The target is a DUF3791 domain-containing protein from Bacteroidales.

Target sequence: MSVQRKPDMQHLPPDIDRILLGGRIGIIANAIAGKLDIDSVRALELFYESETCKHLHDKTTGLYLFGDLYIAEEFLQELQKRQ

Starting nanobody (VHH), numbered sequentially: QVQLQESGGGLVQAGGSLRLSCKASGIIFSKMEWTWYRQAPGKERELVALILKGNIIFTVDSVKGRFTISRDNVQNTVYLEMNNLKPEDTAVYYCNANRRRRKEDYWGQGTQVTVSS

This is the structural model for those sequences.
Amino acid sequence: MSVQRKPDMQHLPPDIDRILLGGRIGIIANAIAGKLDIDSVRALELFYESETCKHLHDKTTGLYLFGDLYIAEEFLQELQKRQ
Amino acid sequence: QVQLQESGGGLVQAGGSLRLSCKASGIIFSKMEWTWYRQAPGKERELVALILKGNIIFTVDSVKGRFTISRDNVQNTVYLEMNNLKPEDTAVYYCNANRRRRKEDYWGQGTQVTVSS
Repeated sequence: MSVQRKPDMQHLPPDIDRILLGGRIGIIANAIAGKLDIDSVRALELFYESETCKHLHDKTTGLYLFGDLYIAEEFLQELQKRQ
Repeated sequence: QVQLQESGGGLVQAGGSLRLSCKASGIIFSKMEWTWYRQAPGKERELVALILKGNIIFTVDSVKGRFTISRDNVQNTVYLEMNNLKPEDTAVYYCNANRRRRKEDYWGQGTQVTVSS
């Protein structure tokens, strides 16, 4: 099965795209929670409100192609800049 | 007994300012994650601003630059300074103190903020 997995992998319905990305966001939030020493649900709430999360969902940014720990670090840099 | 009491809400015209206070008692104030949430009628509660130990602050984009969270460890009070208020800021505002994955999770009763155009 090719990575191009027929047009449908690139053109999945938006609901399925969000579901798949949701699993990654859980991993990202747990990494953030560990770094900040906070509750993972709180980390999830912060991440959902961040520009990093917006960029992750905006495929034109390419951020979704990077690893979950890289994306967690992008959020931590965003948080530092907000201080 | 833990108590969180919000105050400072009210009716204000668009462009106006309010300062909300959340006075805490019965809690180890400096160790808590402090968050302001808001909930408008018919909508889900949403995070507004958070302050962690070490004074790490997060403010959501819709209020960034207009709202400021702060705390006073002597007065055991968390503040939300709200400037340039807009009708979409109308909601009940709640303060929340949380630690250890909600093993210590406390909520105030809320204070109404109403912004008229």

Every structure and outcome here comes from a prediction model, and none was measured in a laboratory.

## Mutant 1: L50Y and N55H

In the binder's CDR2, L50 rests against target R42 and N55 grazes target Q83. What happens when L50Y and N55H put rings at both positions?

Result: The pair is predicted to be very harmful, and the binder can no longer be placed reliably. Tyrosine may be too bulky beside R42, but the two mutations cannot be judged separately.

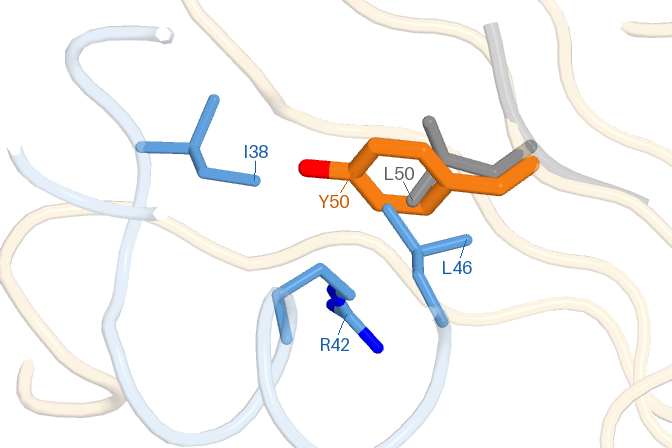
L50Y beside target I38, R42 and L46, with the old side chain in gray, the new one in orange and target residues in blue. These views use one predicted model apiece and draw its polar contacts as dashes; only those that persist from model to model count as bonds in the text.

## Mutant 2: I28D

Binder I28, in CDR1, has no lasting contact with the target. Does I28D, which trades a hydrophobic side chain for a small acid, make a difference?

Result: Predicted binding is improved, and this mutant becomes the parent sequence. D28 also stays clear of the target, so the contacts do not explain the gain.

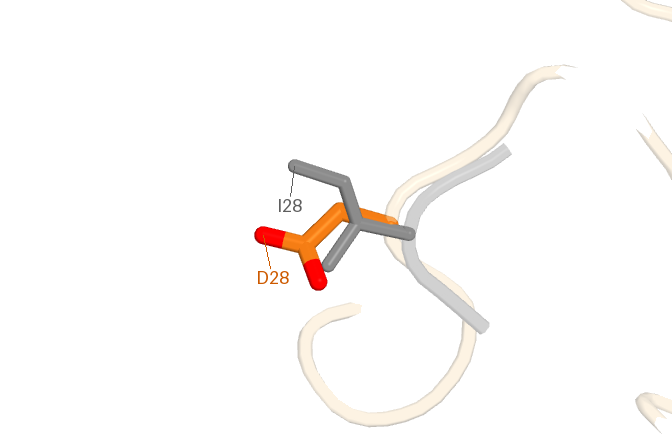
I28D, with no target residue near enough to draw.

## Mutant 3: N98Y and R102H

In CDR3, binder N98 brushes target D39 and R42, while binder R102 lies against target D39 and V41. How does the loop respond to N98Y with R102H?

Result: Predicted binding is sharply reduced, and no dependable pose emerges. Tyrosine could crowd the surface, or histidine could weaken the attraction to acidic D39. Either mutation may be responsible.

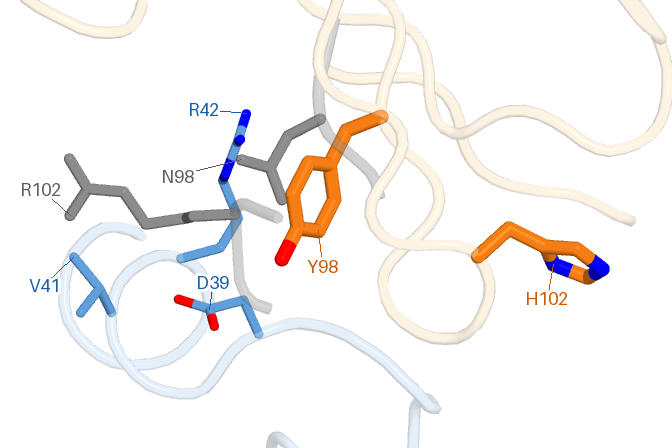
N98Y and R102H near target D39, V41 and R42.

## Mutant 4: T59N

Binder T59, in CDR2, hydrogen-bonds to target R82 through its backbone. What does T59N do when the contact belongs to the main chain?

Result: The mutation is predicted to be harmful. N59 keeps the same bond, so the contacts offer no explanation. Threonine's branched side chain may support the local strand shape better.

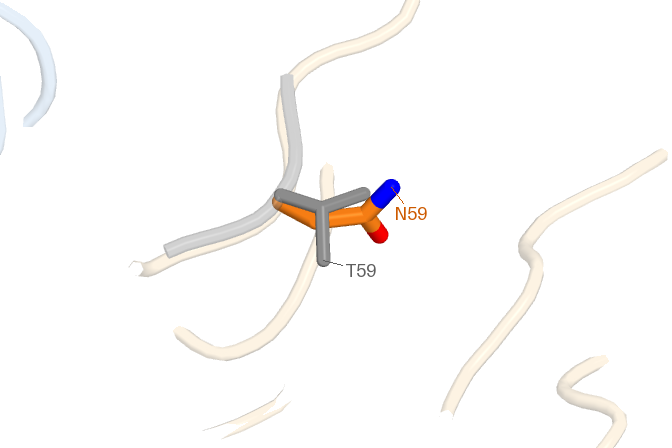
T59N, with no target residue close enough to show.

## Mutant 5: N96E

Binder N96, at the base of CDR3, hydrogen-bonds to target R42. What follows when N96E offers that arginine an opposite charge?

Result: Predicted binding is greatly reduced. E96 does form a salt bridge with R42, and binder R101 settles against target D39. However, binder Y37 loses its packing on target E45, and binder R102 comes near the like charge of R42. The longer, charged side chain probably disturbs its surroundings more than the bridge repays.

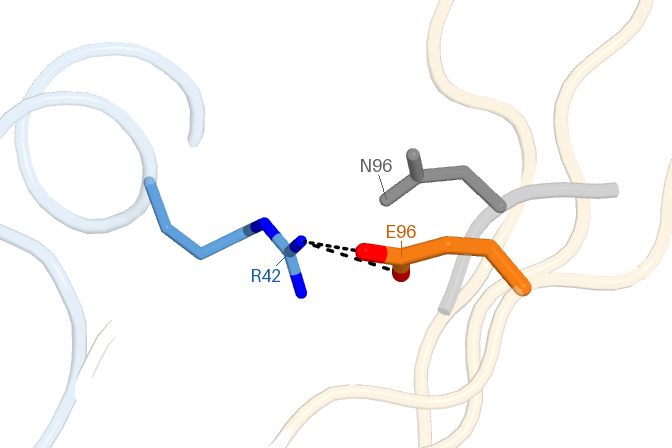
N96E next to target R42.

## Mutant 6: R101H

Binder R101, in CDR3, makes only glancing contact with target D39. What is the effect of R101H, which introduces a shorter, mostly neutral ring?

Result: This mutation is predicted to be helpful and joins I28D in the parent sequence. H101 has no persistent target contact, but neighboring R100 now packs against target D37, forms a salt bridge with it and hydrogen-bonds to the backbone of target I38. Histidine may favor a loop shape that presents R100 well, outweighing the loss of the bond from binder N96 to target R42.

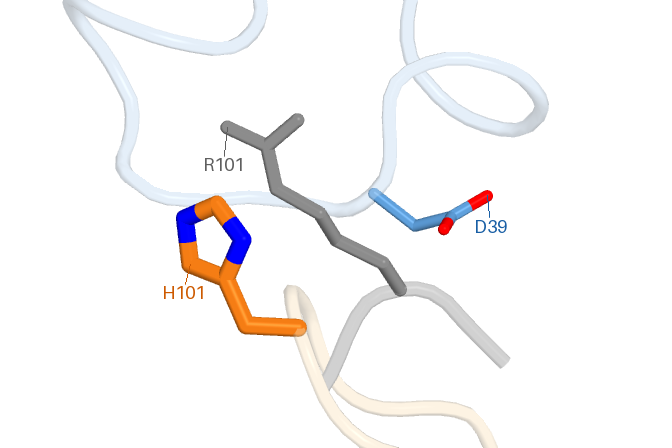
R101H near target D39.

## Mutant 7: H101S and E104L

Neither H101 nor E104 in the binder's CDR3 touches the target consistently. How does the design fare with a small polar residue from H101S and a hydrophobic one from E104L?

Result: Together they are predicted to be very harmful. S101 just reaches target D37, and L104 stays out of contact. Binder L52, I56 and N96 gain contacts with target L36, Q83 and R42, respectively. However, binder R100 loses its salt bridge with D37, and binder E33 its bond to the target D39 backbone, which probably matters more.

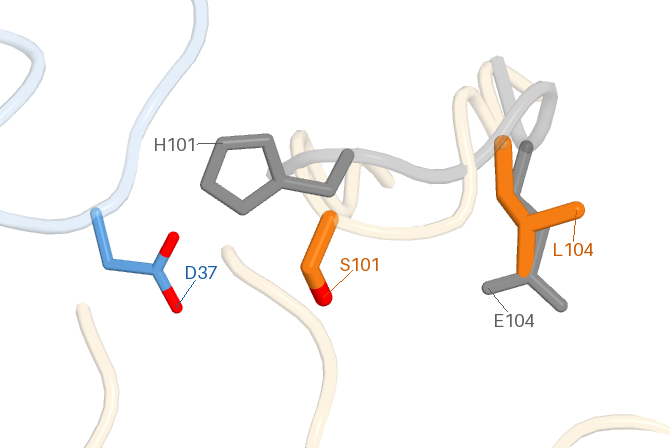
H101S and E104L near target D37, with the old binder laid onto the new pose.

## Mutant 8: H101S

Binder H101 has no regular target partner in the parent sequence. What does H101S do by itself?

Result: Predicted binding is again strongly reduced, so E104L is not needed for the drop. S101 makes no stable contact. Binder R100 leaves target D37 for the backbone of target A33, and the bond from binder E33 to target D39 disappears, although binder N96 regains target R42. In this setting, histidine seems to help hold the loop in place.

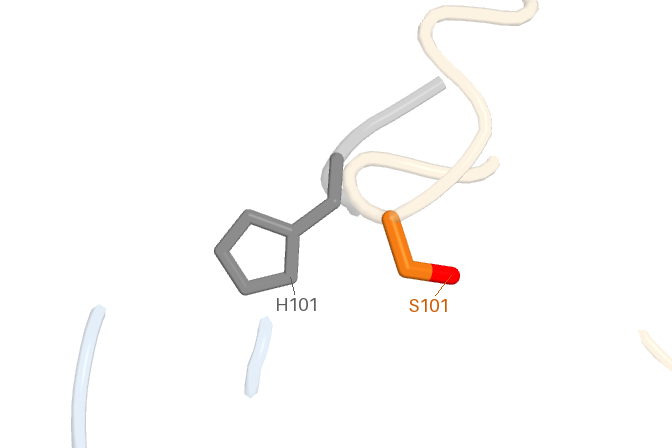
H101S, with the old binder laid onto the new pose and no target residue near enough to draw.

## Mutant 9: E33A and H101S

Binder E33, in CDR1, leans on target I38 and hydrogen-bonds to the backbone of target D39, while binder H101 remains off the surface. What happens when E33A accompanies H101S?

Result: Predicted binding is improved, and both mutations enter the parent sequence. A33 only skims I38, but S101 now hydrogen-bonds to target D37 through both backbone and side chain. Binder Y37, L52 and I56 gain packing on target R42, L36 and Q83, respectively. L52 leaves I38, and binder R100 gives up its D37 salt bridge and its bond to I38.

Since H101S alone is predicted to be harmful, E33A makes the difference here, though it is never tested alone. Removing an acid beside the target's acidic D37 and D39 may let CDR3 settle closer.

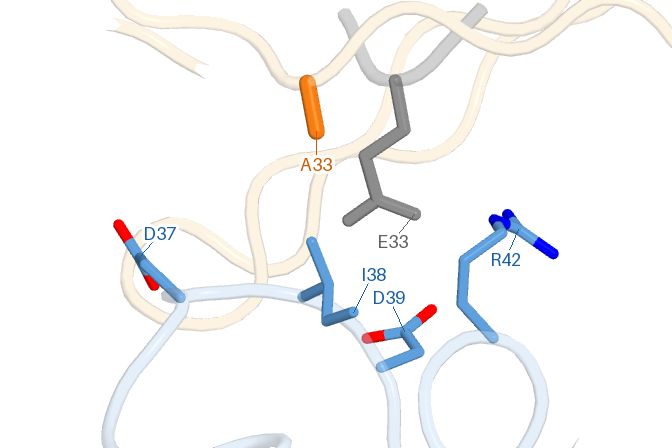
E33A beside target D37, I38, D39 and R42.

## Mutant 10: K103G

Binder K103, in CDR3, has no sustained target contact. Does it matter if K103G removes its side chain?

Result: The mutation is predicted to be harmless but brings no gain, so it is not kept. G103 is also out of contact. Binder Y37 loses its hydrogen bond to target R42, apparently at little cost.

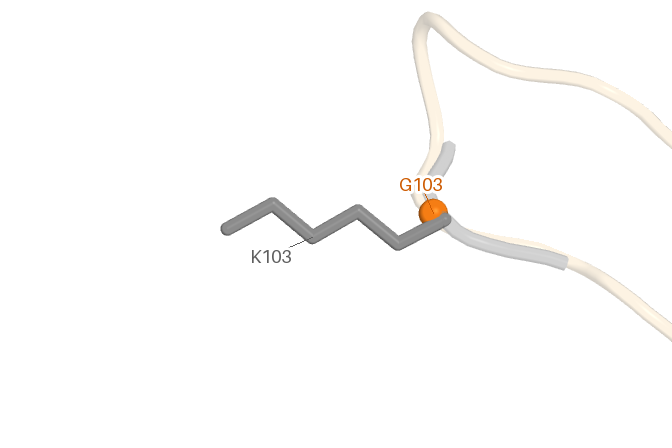
K103G, with no target residue within drawing range.

## Mutant 11: F58Y

Binder F58, in CDR2, nestles among target L46, E49, F75, L79 and R82. What does the added hydroxyl of F58Y do there?

Result: Predicted binding is reduced. Y58 keeps L46, L79 and R82 but loses E49 and F75. Binder L50 and V60 also come away from target L46 and E49, respectively, and the bond from binder Y37 to target R42 is lost. This largely hydrophobic pocket seems to fit phenylalanine closely, with little room for a polar tip.

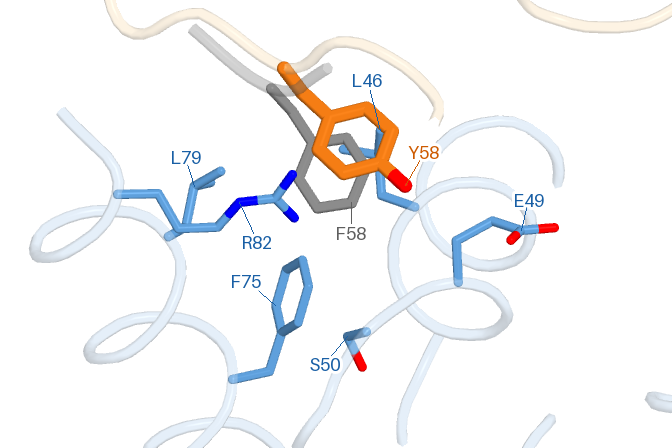
F58Y among target L46, E49, S50, F75, L79 and R82.

## Mutant 12: I56T

Binder I56, in CDR2, sits against target L79 and Q83. How does the smaller, more polar side chain of I56T compare?

Result: Predicted binding is essentially unchanged, and the parent sequence stays. T56 touches the same residues, suggesting that threonine's similar branched shape is enough at this spot.

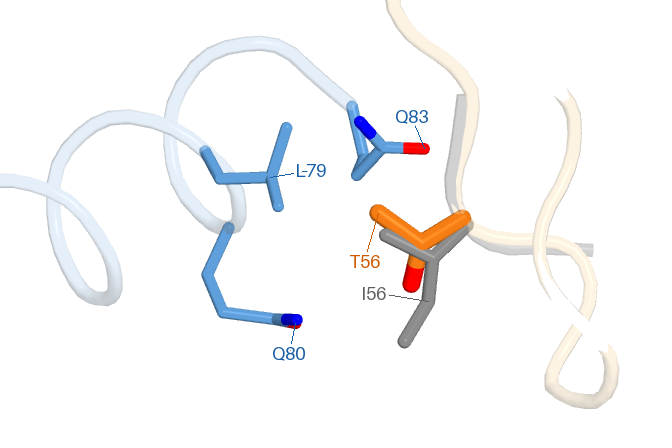
I56T beside target L79, Q80 and Q83.

## Mutant 13: I56T and K103G

Binder I56 contacts target L79 and Q83, whereas binder K103 has no fixed partner. What comes of combining I56T and K103G?

Result: The combination is predicted to be harmless, with no advantage, and is not carried forward. T56 retains its packing and G103 remains off the target, as in the single mutants.

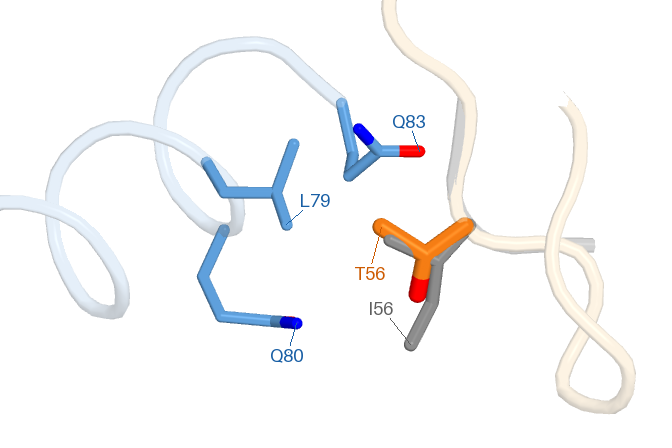
I56T in the double mutant, near target L79, Q80 and Q83.

## Mutant 14: F58I

The ring of binder F58 fills the space among target L46, E49, F75, L79 and R82. What if F58I supplies a branched aliphatic side chain instead?

Result: This substitution is predicted to be harmful. I58 reaches only L46 and L79, while binder Y37 loses target R42 and binder L50 loses L46. With tyrosine also disfavored, the pocket appears to need phenylalanine's size and shape as well as its hydrophobicity.

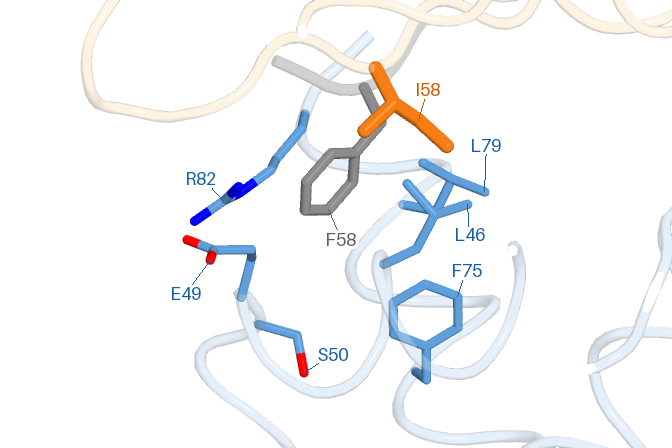
F58I among target L46, E49, S50, F75, L79 and R82.

## Mutant 15: N98R

Binder N98 now hydrogen-bonds to the backbone and side chain of target D39, and packs against both D39 and target R42. How does N98R fare between these opposite charges?

Result: Predicted binding is reduced. R98 keeps the packing and forms a salt bridge with D39, but gives up asparagine's hydrogen bonds and brings positive charge near R42. Binder L52 regains target I38, while binder I56 loses target Q83 and binder R100 loses target N30 and A33. A compact, neutral side chain probably suits this mixed-charge site better.

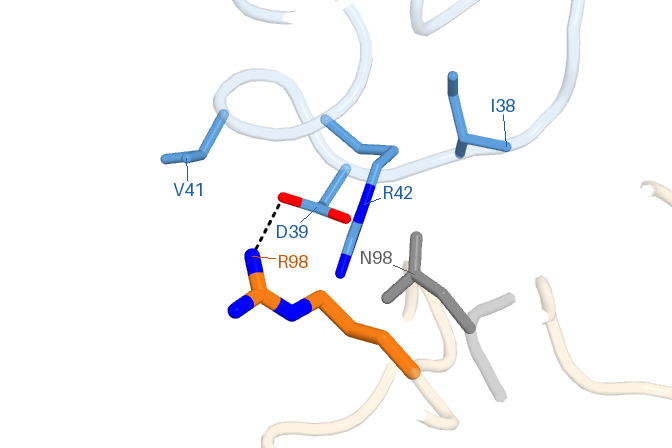
N98R near target I38, D39, V41 and R42.

## Mutant 16: L50E and R99Y

Binder L50 packs against target R42 and L46, and binder R99, in CDR3, lightly touches target D37. What do L50E and R99Y do together?

Result: The pair is predicted to be severely harmful, leaving no trustworthy pose. Burying glutamate against L46 could be costly, as could losing a positive charge near D37. Both mutants that replace L50 lose their pose, but each carries another mutation, so its role remains uncertain.

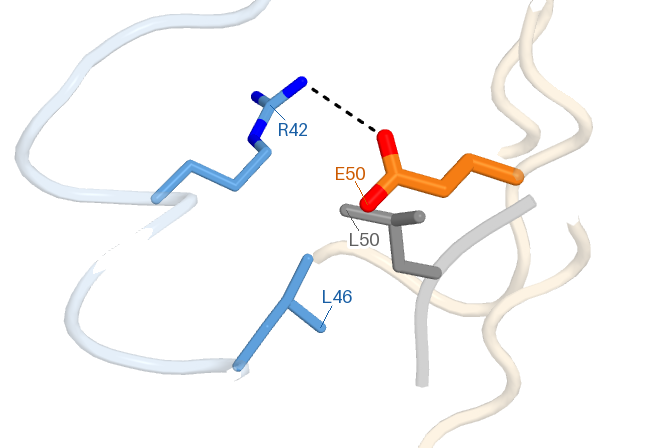
L50E beside target R42 and L46.

## Mutant 17: K31R

Binder K31, in CDR1, does not engage the target steadily. Does K31R, which exchanges one positive side chain for another, alter anything?

Result: Predicted binding is about unchanged, and the mutation is not kept. R31 likewise finds no lasting partner.

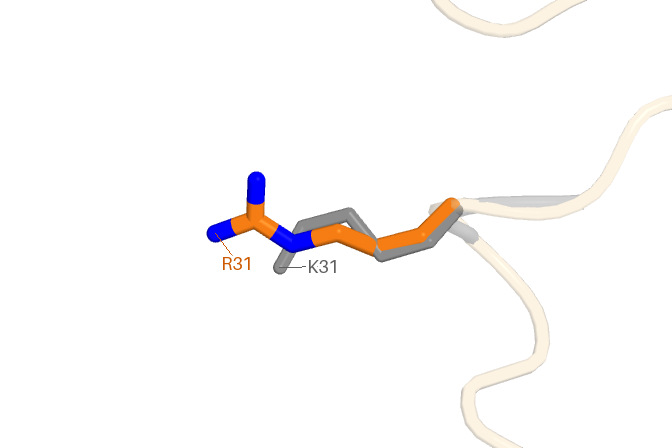
K31R, with no target residue close enough to draw.

## What the predictions favor

The best design is mutant 9, which carries I28D, E33A and R101S relative to the start. Its modelled interface is confident, and its predicted binding is greatly improved.

Final sequence: QVQLQESGGGLVQAGGSLRLSCKASGIDFSKMAWTWYRQAPGKERELVALILKGNIIFTVDSVKGRFTISRDNVQNTVYLEMNNLKPEDTAVYYCNANRRSRKEDYWGQGTQVTVSS

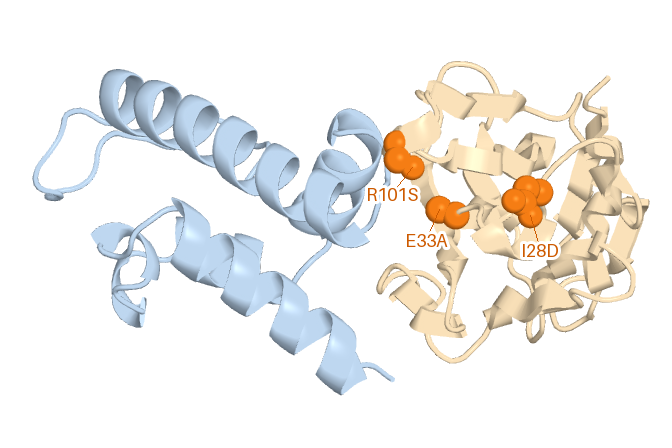
The final complex, with the target in pale blue, the binder in pale orange and side chains that differ from the start as orange spheres.

On the target's helices, the predictions favor phenylalanine at binder position 58, filling the pocket lined by target L46, F75 and L79. Binder L47, L50 and V60 add hydrophobic packing, and position 56 accepts isoleucine or threonine. The backbones of binder I57 and T59 bond to target Q83 and R82, with threonine preferred over asparagine at 59. Binder D61 pairs with target K54.

Around target D39 and R42, the favored close partners are neutral hydrogen-bonding residues: binder Y37, N96 and N98. Binder D105 adds a salt bridge to R42. At target D37, the predictions favor serine at binder position 101 provided position 33 is alanine, alongside R100, which also reaches target N30 and S40. Aspartate is favored at binder position 28 for reasons the contacts do not reveal.

The changes to avoid are tyrosine or isoleucine at 58, serine at 101 while E33 remains, and glutamate at 96 or arginine at 98, where a new salt bridge comes with reduced predicted binding. Replacing L50 also looks risky, although that evidence comes only from double mutants.